# A nanobody against the DUF559 domain-containing protein of Desertihabitans brevis

The surface this nanobody covers on the DUF559 domain-containing protein from Desertihabitans brevis combines an exposed β-strand, several loops and short helical stretches, with acidic side chains set among aromatic and aliphatic ones. All structures and binding changes described here come from a computational model that judges predicted interfaces, and none is measured.

Target sequence: METELRLQLLAWGFPEPRVNIWVHDDRGRFLARCDLVWEEFGVVAEYEGDHHRTDPVQWDEDISRADRLSDEHWSVVRVTVRQLRTQPAALRARFVRALTRGGWRP

Starting nanobody: QVQLVESGGGLVQAGGSLRLSCAASGFTTDDPIFRWYRQAPGKEREWVAAINWLSGRTYYADSVKGRFTISRDNAKNTVYLQMNSLKPEDTAVYYCNVRALPSRHTIRVYWGQGTQVTVSA

Residues are numbered sequentially along each chain, not by an antibody scheme. In the starting model, the binder's CDR3 pairs its backbone with target Trp22, His24 and Asp26. CDR1 faces target Arg18 and Glu39 to Phe41, CDR2 reaches Glu40, Phe41 and Gly103, and the framework covers target Glu72, His73 and Arg101 to Gly103. All mutations are in the binder, and each variant is compared with the template, the best design up to that point.

Variant 1. With Ile33Val in CDR1 and Arg99Phe in CDR3, computed binding goes up. Arg99 hydrogen-bonds to the backbone of target Glu72 and His73 and touches Trp74. Phe99 gives up those bonds and lies against Trp74 and Glu39, while the smaller Val33 keeps target Glu40 but lets go of Glu39. Elsewhere, binder His105 gains a hydrogen bond to the backbone of target Val19, and binder Arg108 loses one to Asp25. A nonpolar ring may suit the tryptophan and the aliphatic stem of the glutamate, though neither mutation can be credited alone. Both enter the template.

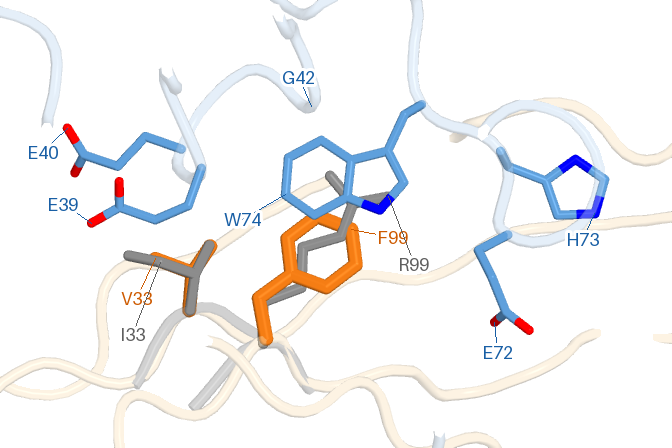
Arg99Phe and Ile33Val near target Glu39, Glu40, Glu72, His73 and Trp74, with old side chains in gray, new ones in orange and target residues in blue. Dashes in these pictures mark polar contacts in a single prediction; some don't hold up in repeat predictions, and the text doesn't count them.

Variant 2. Tyr59Ser in CDR2 and Arg108Val in CDR3 decrease predicted affinity. Tyr59 hydrogen-bonds to target Glu40 and rests against Glu40, Phe41 and Gly103, whereas serine reaches only Gly103. Arg108 spans target His24, Asp25 and Asp26, and valine keeps only His24. The salt bridge from binder Asp31 to target Arg18 also disappears, as does side contact between binder His105 and target Trp22. These losses plausibly add up in this setting, and the template stays.

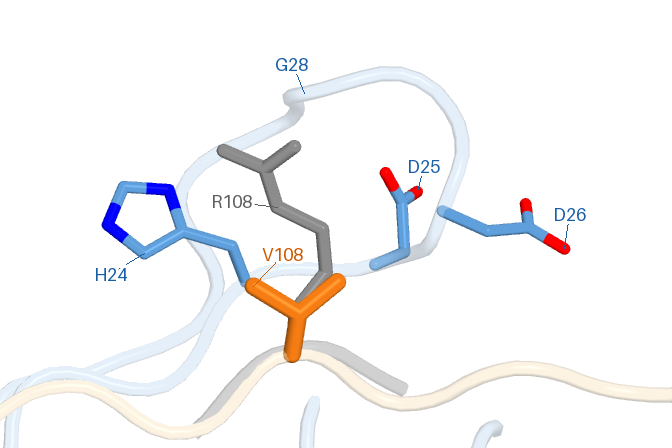
Arg108Val beside target His24, Asp25 and Asp26.

Variant 3. Phe99Pro together with Arg108Val ranks far worse. The model cannot place the binder with confidence, so there are no new contacts to examine. The mutations remove the ring lying against target Glu39 and Trp74 and the long side chain covering His24 to Asp26. Proline also restricts the backbone, which might alter how CDR3 sits in this template, but the cause is unresolved.

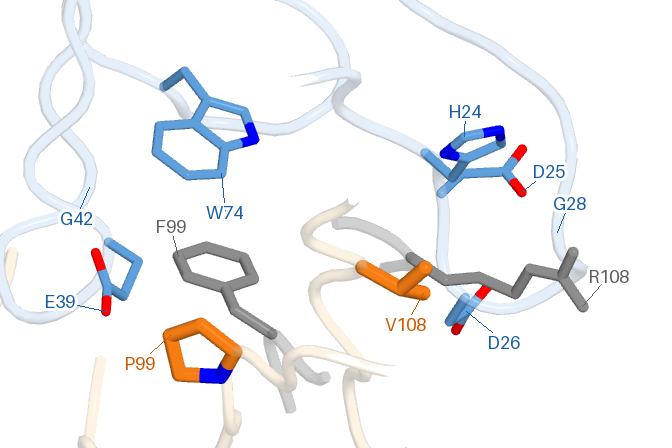
Phe99Pro and Arg108Val with target His24, Asp25, Asp26, Glu39 and Trp74.

Variant 4. Val33Ile and Phe99Tyr make the nanobody less likely to bind, by the model. Ile33 regains target Glu39 alongside Glu40, and Tyr99 touches Glu39 and Trp74 just as phenylalanine does. The contacts do not explain the decline. The added hydroxyl makes no steady hydrogen bond to the target and could carry a desolvation cost, or the two larger residues could crowd each other near Glu39.

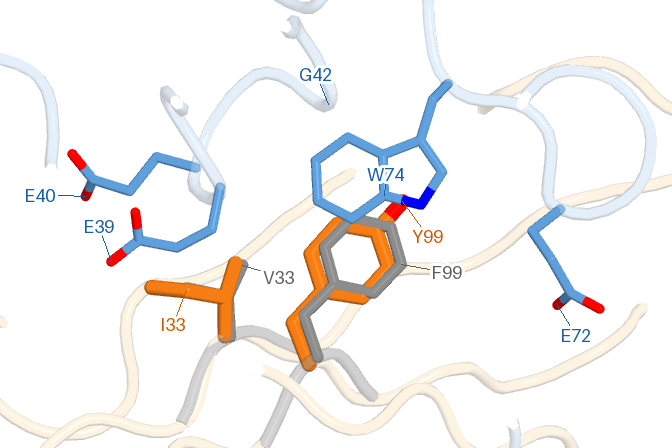
Phe99Tyr and Val33Ile near target Glu39, Glu40 and Trp74.

Variant 5. The pairing of Arg35Tyr in CDR1 with Ile107Ser in CDR3 is predicted to be strongly deleterious. No reliable binding arrangement emerges. In the template, Arg35 donates a hydrogen bond to the backbone of target Glu40. Ile107 nestles among target Ile21, Val23 and Trp74 while its backbone pairs with Trp22 and His24. Serine is too small and polar to fill that hydrophobic site, and tyrosine lacks arginine's charge and flexibility, so either change could be responsible.

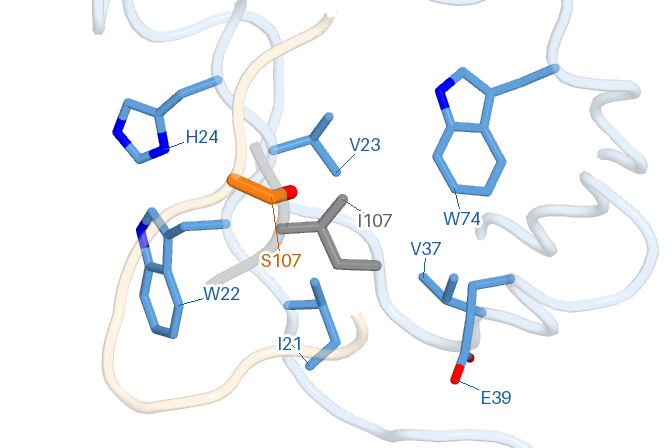
Ile107Ser overlaid on the template's pose, with target Ile21, Val23, Val37 and Trp74.

Variant 6. Computed binding goes down with Asp31Glu in CDR1 and Tyr59Thr. Glu31 preserves the salt bridge to target Arg18 and escapes the aspartate's proximity to the like-charged Glu39, which looks harmless. Thr59 retains only target Gly103, losing the hydrogen bond to Glu40 and the contact with Phe41. That is the more visible cost here, although the two effects are not separated.

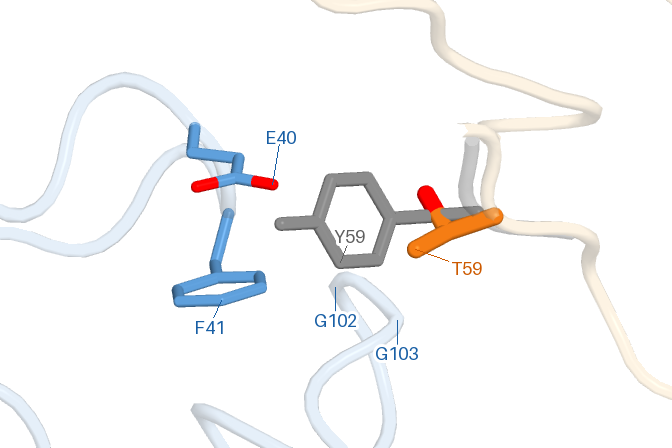
Tyr59Thr near target Glu40, Phe41 and Gly103.

Variant 7. Arg57Thr in CDR2, combined with Tyr59Ser and Arg108Val, ranks worse. Position 57 has no lasting contact with the target as either residue. As in variant 2, Ser59 keeps only target Gly103, Val108 keeps only His24, and the salt bridge from Asp31 to target Arg18 is lost. New hydrogen bonds link binder Arg35 to the backbone of target Gly102 and the backbone of binder Tyr60 to target Arg105, but they apparently do not compensate.

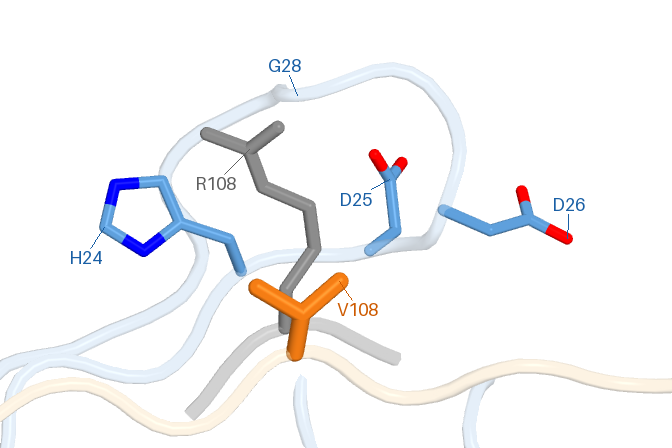
Arg108Val with target His24, Asp25, Asp26 and Gly28.

Variant 8. With Tyr59Ser, Phe99Lys and the CDR3 mutation Thr106Arg, predicted affinity decreases sharply. The model finds no trustworthy pose. Lysine puts a flexible, charged chain where the ring meets target Trp74 and Glu39, and the nearby glutamate evidently does not rescue the combination. Thr106 only grazes target Ile21, Trp22 and His24, so arginine adds bulk and charge beside the paired strand. The share of each mutation is unknown.

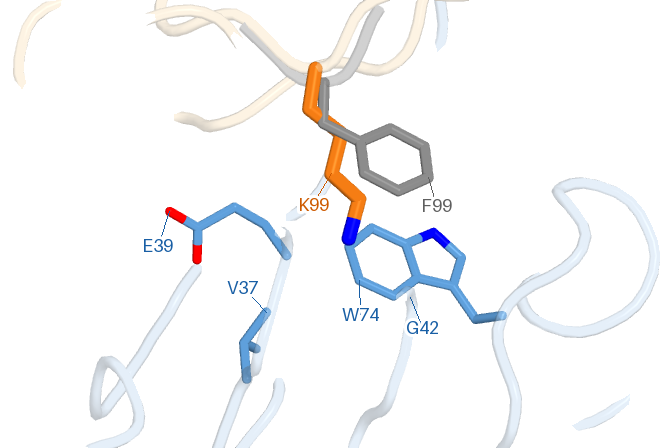
Phe99Lys overlaid on the template's pose, with target Val37, Glu39 and Trp74.

Variant 9. Three CDR3 mutations, Phe99Tyr, Val109Asn and Tyr110Ile, leave the nanobody much less likely to bind, by the model. Asn109 keeps the backbone bonds to target His24 and Asp26, but trades valine's contact with Trp74 for a hydrogen bond to the backbone of Glu72. Tyr99 adds target Gly42 to its neighbors, and Ile110 still touches Asp26. Binder Asp31 loses target Arg18 and binder Trp47 loses target Arg101, against small gains at binder positions 106 and 108. Replacing nonpolar cover on Trp74 with an amide is a plausible contributor.

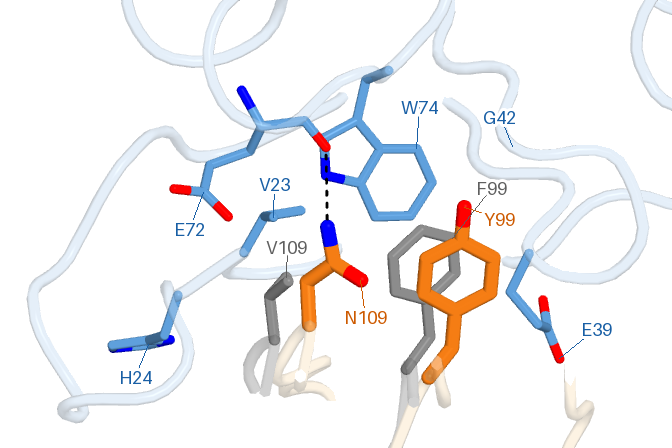
Val109Asn and Phe99Tyr near target His24, Glu39, Glu72 and Trp74.

Variant 10. Asp31Gly, Thr106Val and Arg108Val are together predicted to be beneficial. Gly31 gives up the salt bridge to target Arg18 but also removes a negative charge near Glu39, which binder Val33 now touches. Val106 brushes the target strand as lightly as threonine does, and Val108 keeps only His24. The contacts explain little of the gain. Valine favors an extended backbone and may help CDR3 pair with the strand, but Val108 also appears in variants 2, 3 and 7, so any benefit depends on context. All three mutations join the template.

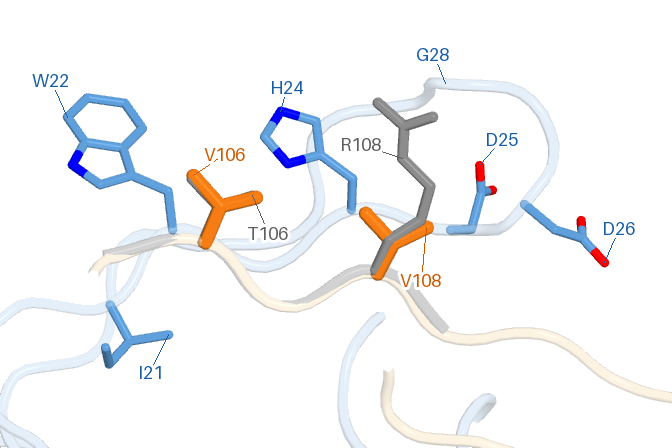
Arg108Val and Thr106Val along target Ile21, Trp22, His24, Asp25 and Asp26.

Variant 11. Arg35Lys, Val108Ala and Val109Leu send computed binding steeply down. The complex can no longer be modelled with confidence. Lysine keeps the charge at 35 but lacks the flat guanidinium group of the arginine, which bonds to the backbone of target Glu40 and lies by Phe41. Alanine offers target His24 less surface, and leucine changes the shape presented to Glu72 and Trp74. Conserving charge and hydrophobicity thus appears insufficient for this set of positions.

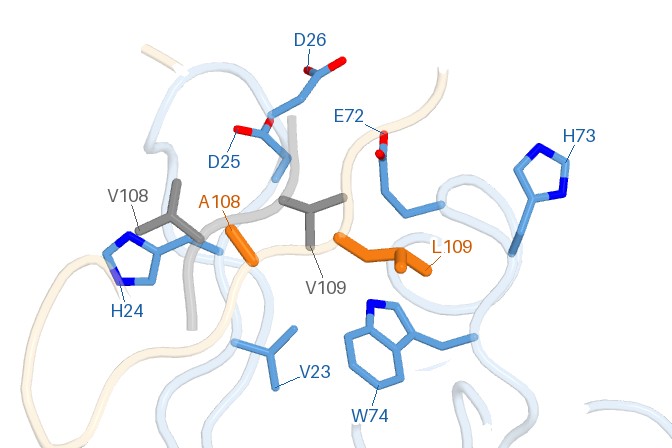
Val109Leu and Val108Ala near target His24, Asp26, Glu72 and Trp74.

Variant 12. Phe99Arg, Val106Thr and Val108Arg, which restore the starting CDR3, rank worse. Arg99 again hydrogen-bonds to the backbone of target Glu72 and His73, Arg108 bonds to that of Asp25 and Asp26, and Thr106 remains a light contact. Meanwhile, binder His105 loses its bond to target Val19 and binder Ile107 loses Val23. The extra hydrogen bonds bring no net gain, perhaps because the arginines are costly to desolvate or shift the fit along the strand.

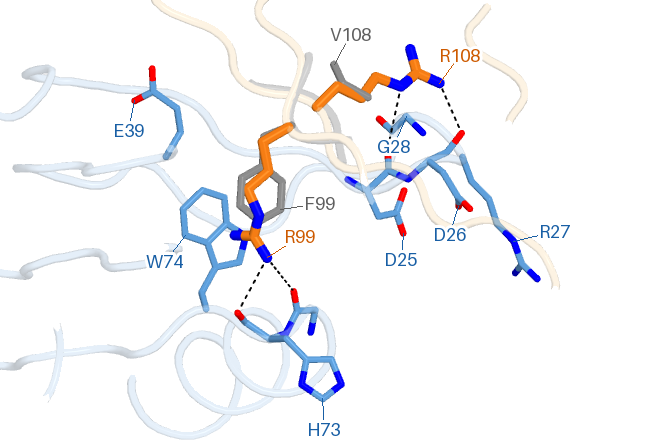
Phe99Arg and Val108Arg with target Asp25, Asp26, Glu72, His73 and Trp74.

Variant 13. Under Arg35His and Ile107Ser, predicted affinity decreases greatly. As with variant 5, the binder's placement is uncertain. Histidine is shorter than arginine and mostly uncharged, so it may not reach the backbone of target Glu40, and serine again withdraws nonpolar bulk from Ile21, Val23 and Trp74. Ile107Ser is common to both variants, but Arg35 changes in both too, so the cause stays ambiguous.

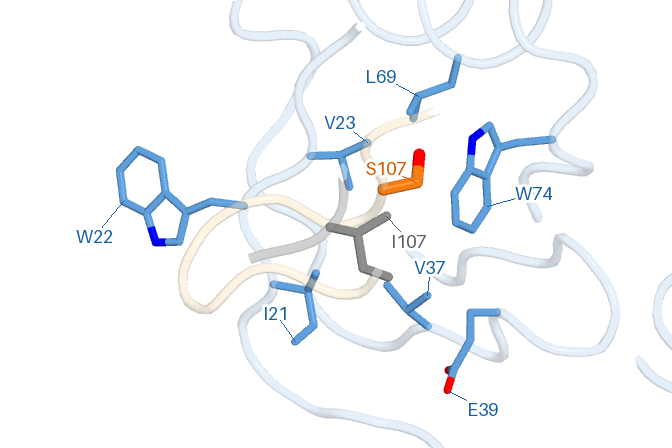
Ile107Ser overlaid on the template's pose, among target Ile21, Val23, Val37 and Trp74.

Variant 14. Val33Ile with Val109Ser is predicted to be deleterious. Ile33 touches the same target residues as valine, Glu39 and Glu40. Ser109 preserves the backbone bonds to target His24 and Asp26 but loses Glu72 and Trp74, and binder Ile107 slips away from Val23. As in variant 9, backbone pairing survives while nonpolar contact with Trp74 goes, suggesting that the side chain at 109 matters.

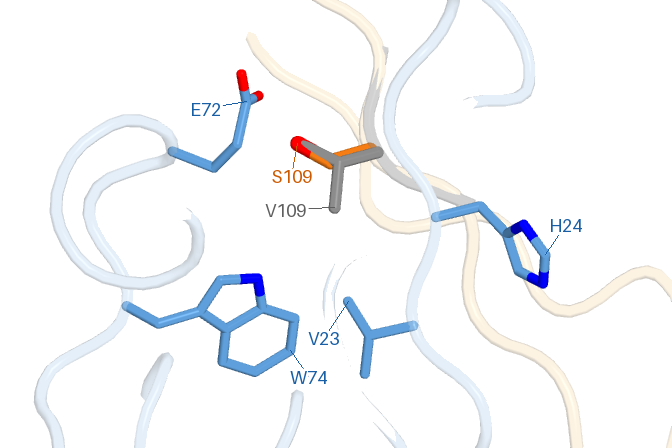
Val109Ser beside target Val23, His24, Glu72 and Trp74.

Variant 15. With Tyr59Ser and Phe99Pro, computed binding goes up. Ser59 leaves target Glu40 and Phe41 and only skims Gly103, while Pro99 keeps Glu39 but not Trp74. Binder Arg35 now rests against target Glu40, binder Arg45 hydrogen-bonds to His73, and the backbone of binder Tyr60 bonds to target Arg105. Binder Val33, Tyr37 and Asn52 lose interactions with target Glu39, His73 and Glu40, respectively. The smaller residues may let the nanobody settle differently. Both appear earlier in variants that rank worse, so the gain probably depends on their pairing or on the mutations from variant 10. Both are carried forward.

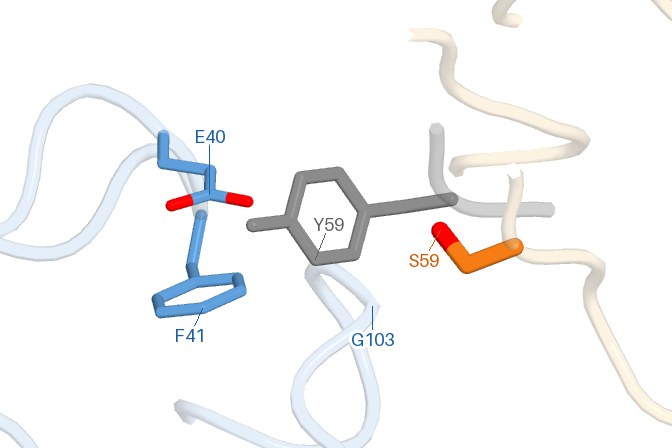
Tyr59Ser near target Glu40, Phe41 and Gly103.

Variant 16. Gly31Asp and Arg57Thr make the nanobody more likely to bind, by the model. Neither position holds a steady contact with the target before or after, and the restored Asp31 does not recover its salt bridge to target Arg18. The contacts therefore offer no explanation, though loop conformation or overall charge could play a part. Both mutations are kept.

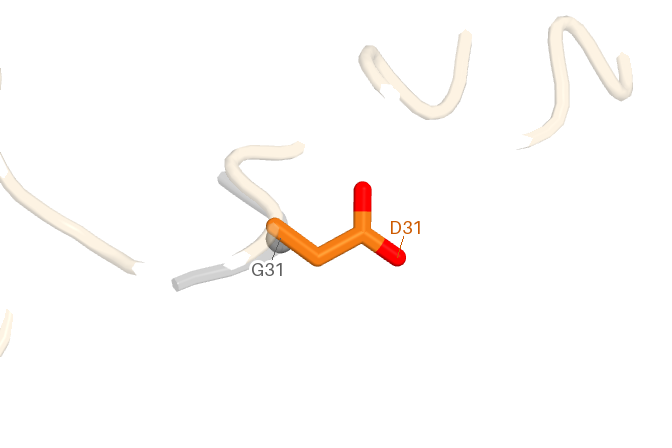
Gly31Asp, with no target residue close enough to be drawn.

Variant 16 is the best design overall. It ranks far better than the start and has a confidently predicted interface, with the net mutations Ile33Val, Arg57Thr, Tyr59Ser, Arg99Pro, Thr106Val and Arg108Val.

Final nanobody: QVQLVESGGGLVQAGGSLRLSCAASGFTTDDPVFRWYRQAPGKEREWVAAINWLSGTTSYADSVKGRFTISRDNAKNTVYLQMNSLKPEDTAVYYCNVPALPSRHVIVVYWGQGTQVTVSA

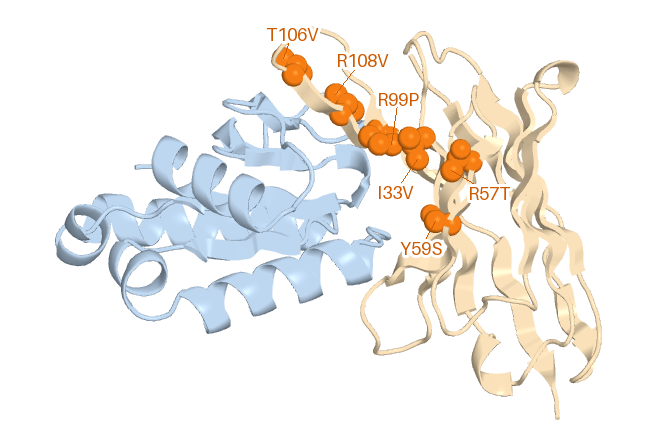
The whole final complex, with the target in pale blue, the binder in pale orange and side chains that differ from the start as orange spheres.

For this target, the predictions favor a largely nonpolar CDR3 whose backbone pairs with target Trp22 and His24 through binder His105 and Ile107. They favor a branched hydrophobic side chain at 107, where isoleucine meets target Ile21, Val37, Glu39 and Trp74, and valine at 109 against Trp74. Valines at 106 and 108 suit the final setting, beside target His24 and Asp26. At the acidic patch, the preferred binder residues are Arg35, bonded to the backbone of target Glu39 and Glu40, a compact Val33, and a nonpolar residue at 99. The framework completes the modelled interface, with binder Arg45 and Trp111 at target His73, Trp47 over Gly102 and Gly103, and Glu44 forming a salt bridge to target Arg101.

The predictions disfavor replacing Arg35, putting small polar residues at 107 or 109, and using tyrosine or lysine at 99, although each of these is tested only alongside other mutations. Pro99 and Ser59 are favored together in the later template and should not be assumed to transfer singly. Neither the salt bridge to target Arg18 nor extra arginine hydrogen bonds from CDR3 are needed for the best predicted binding.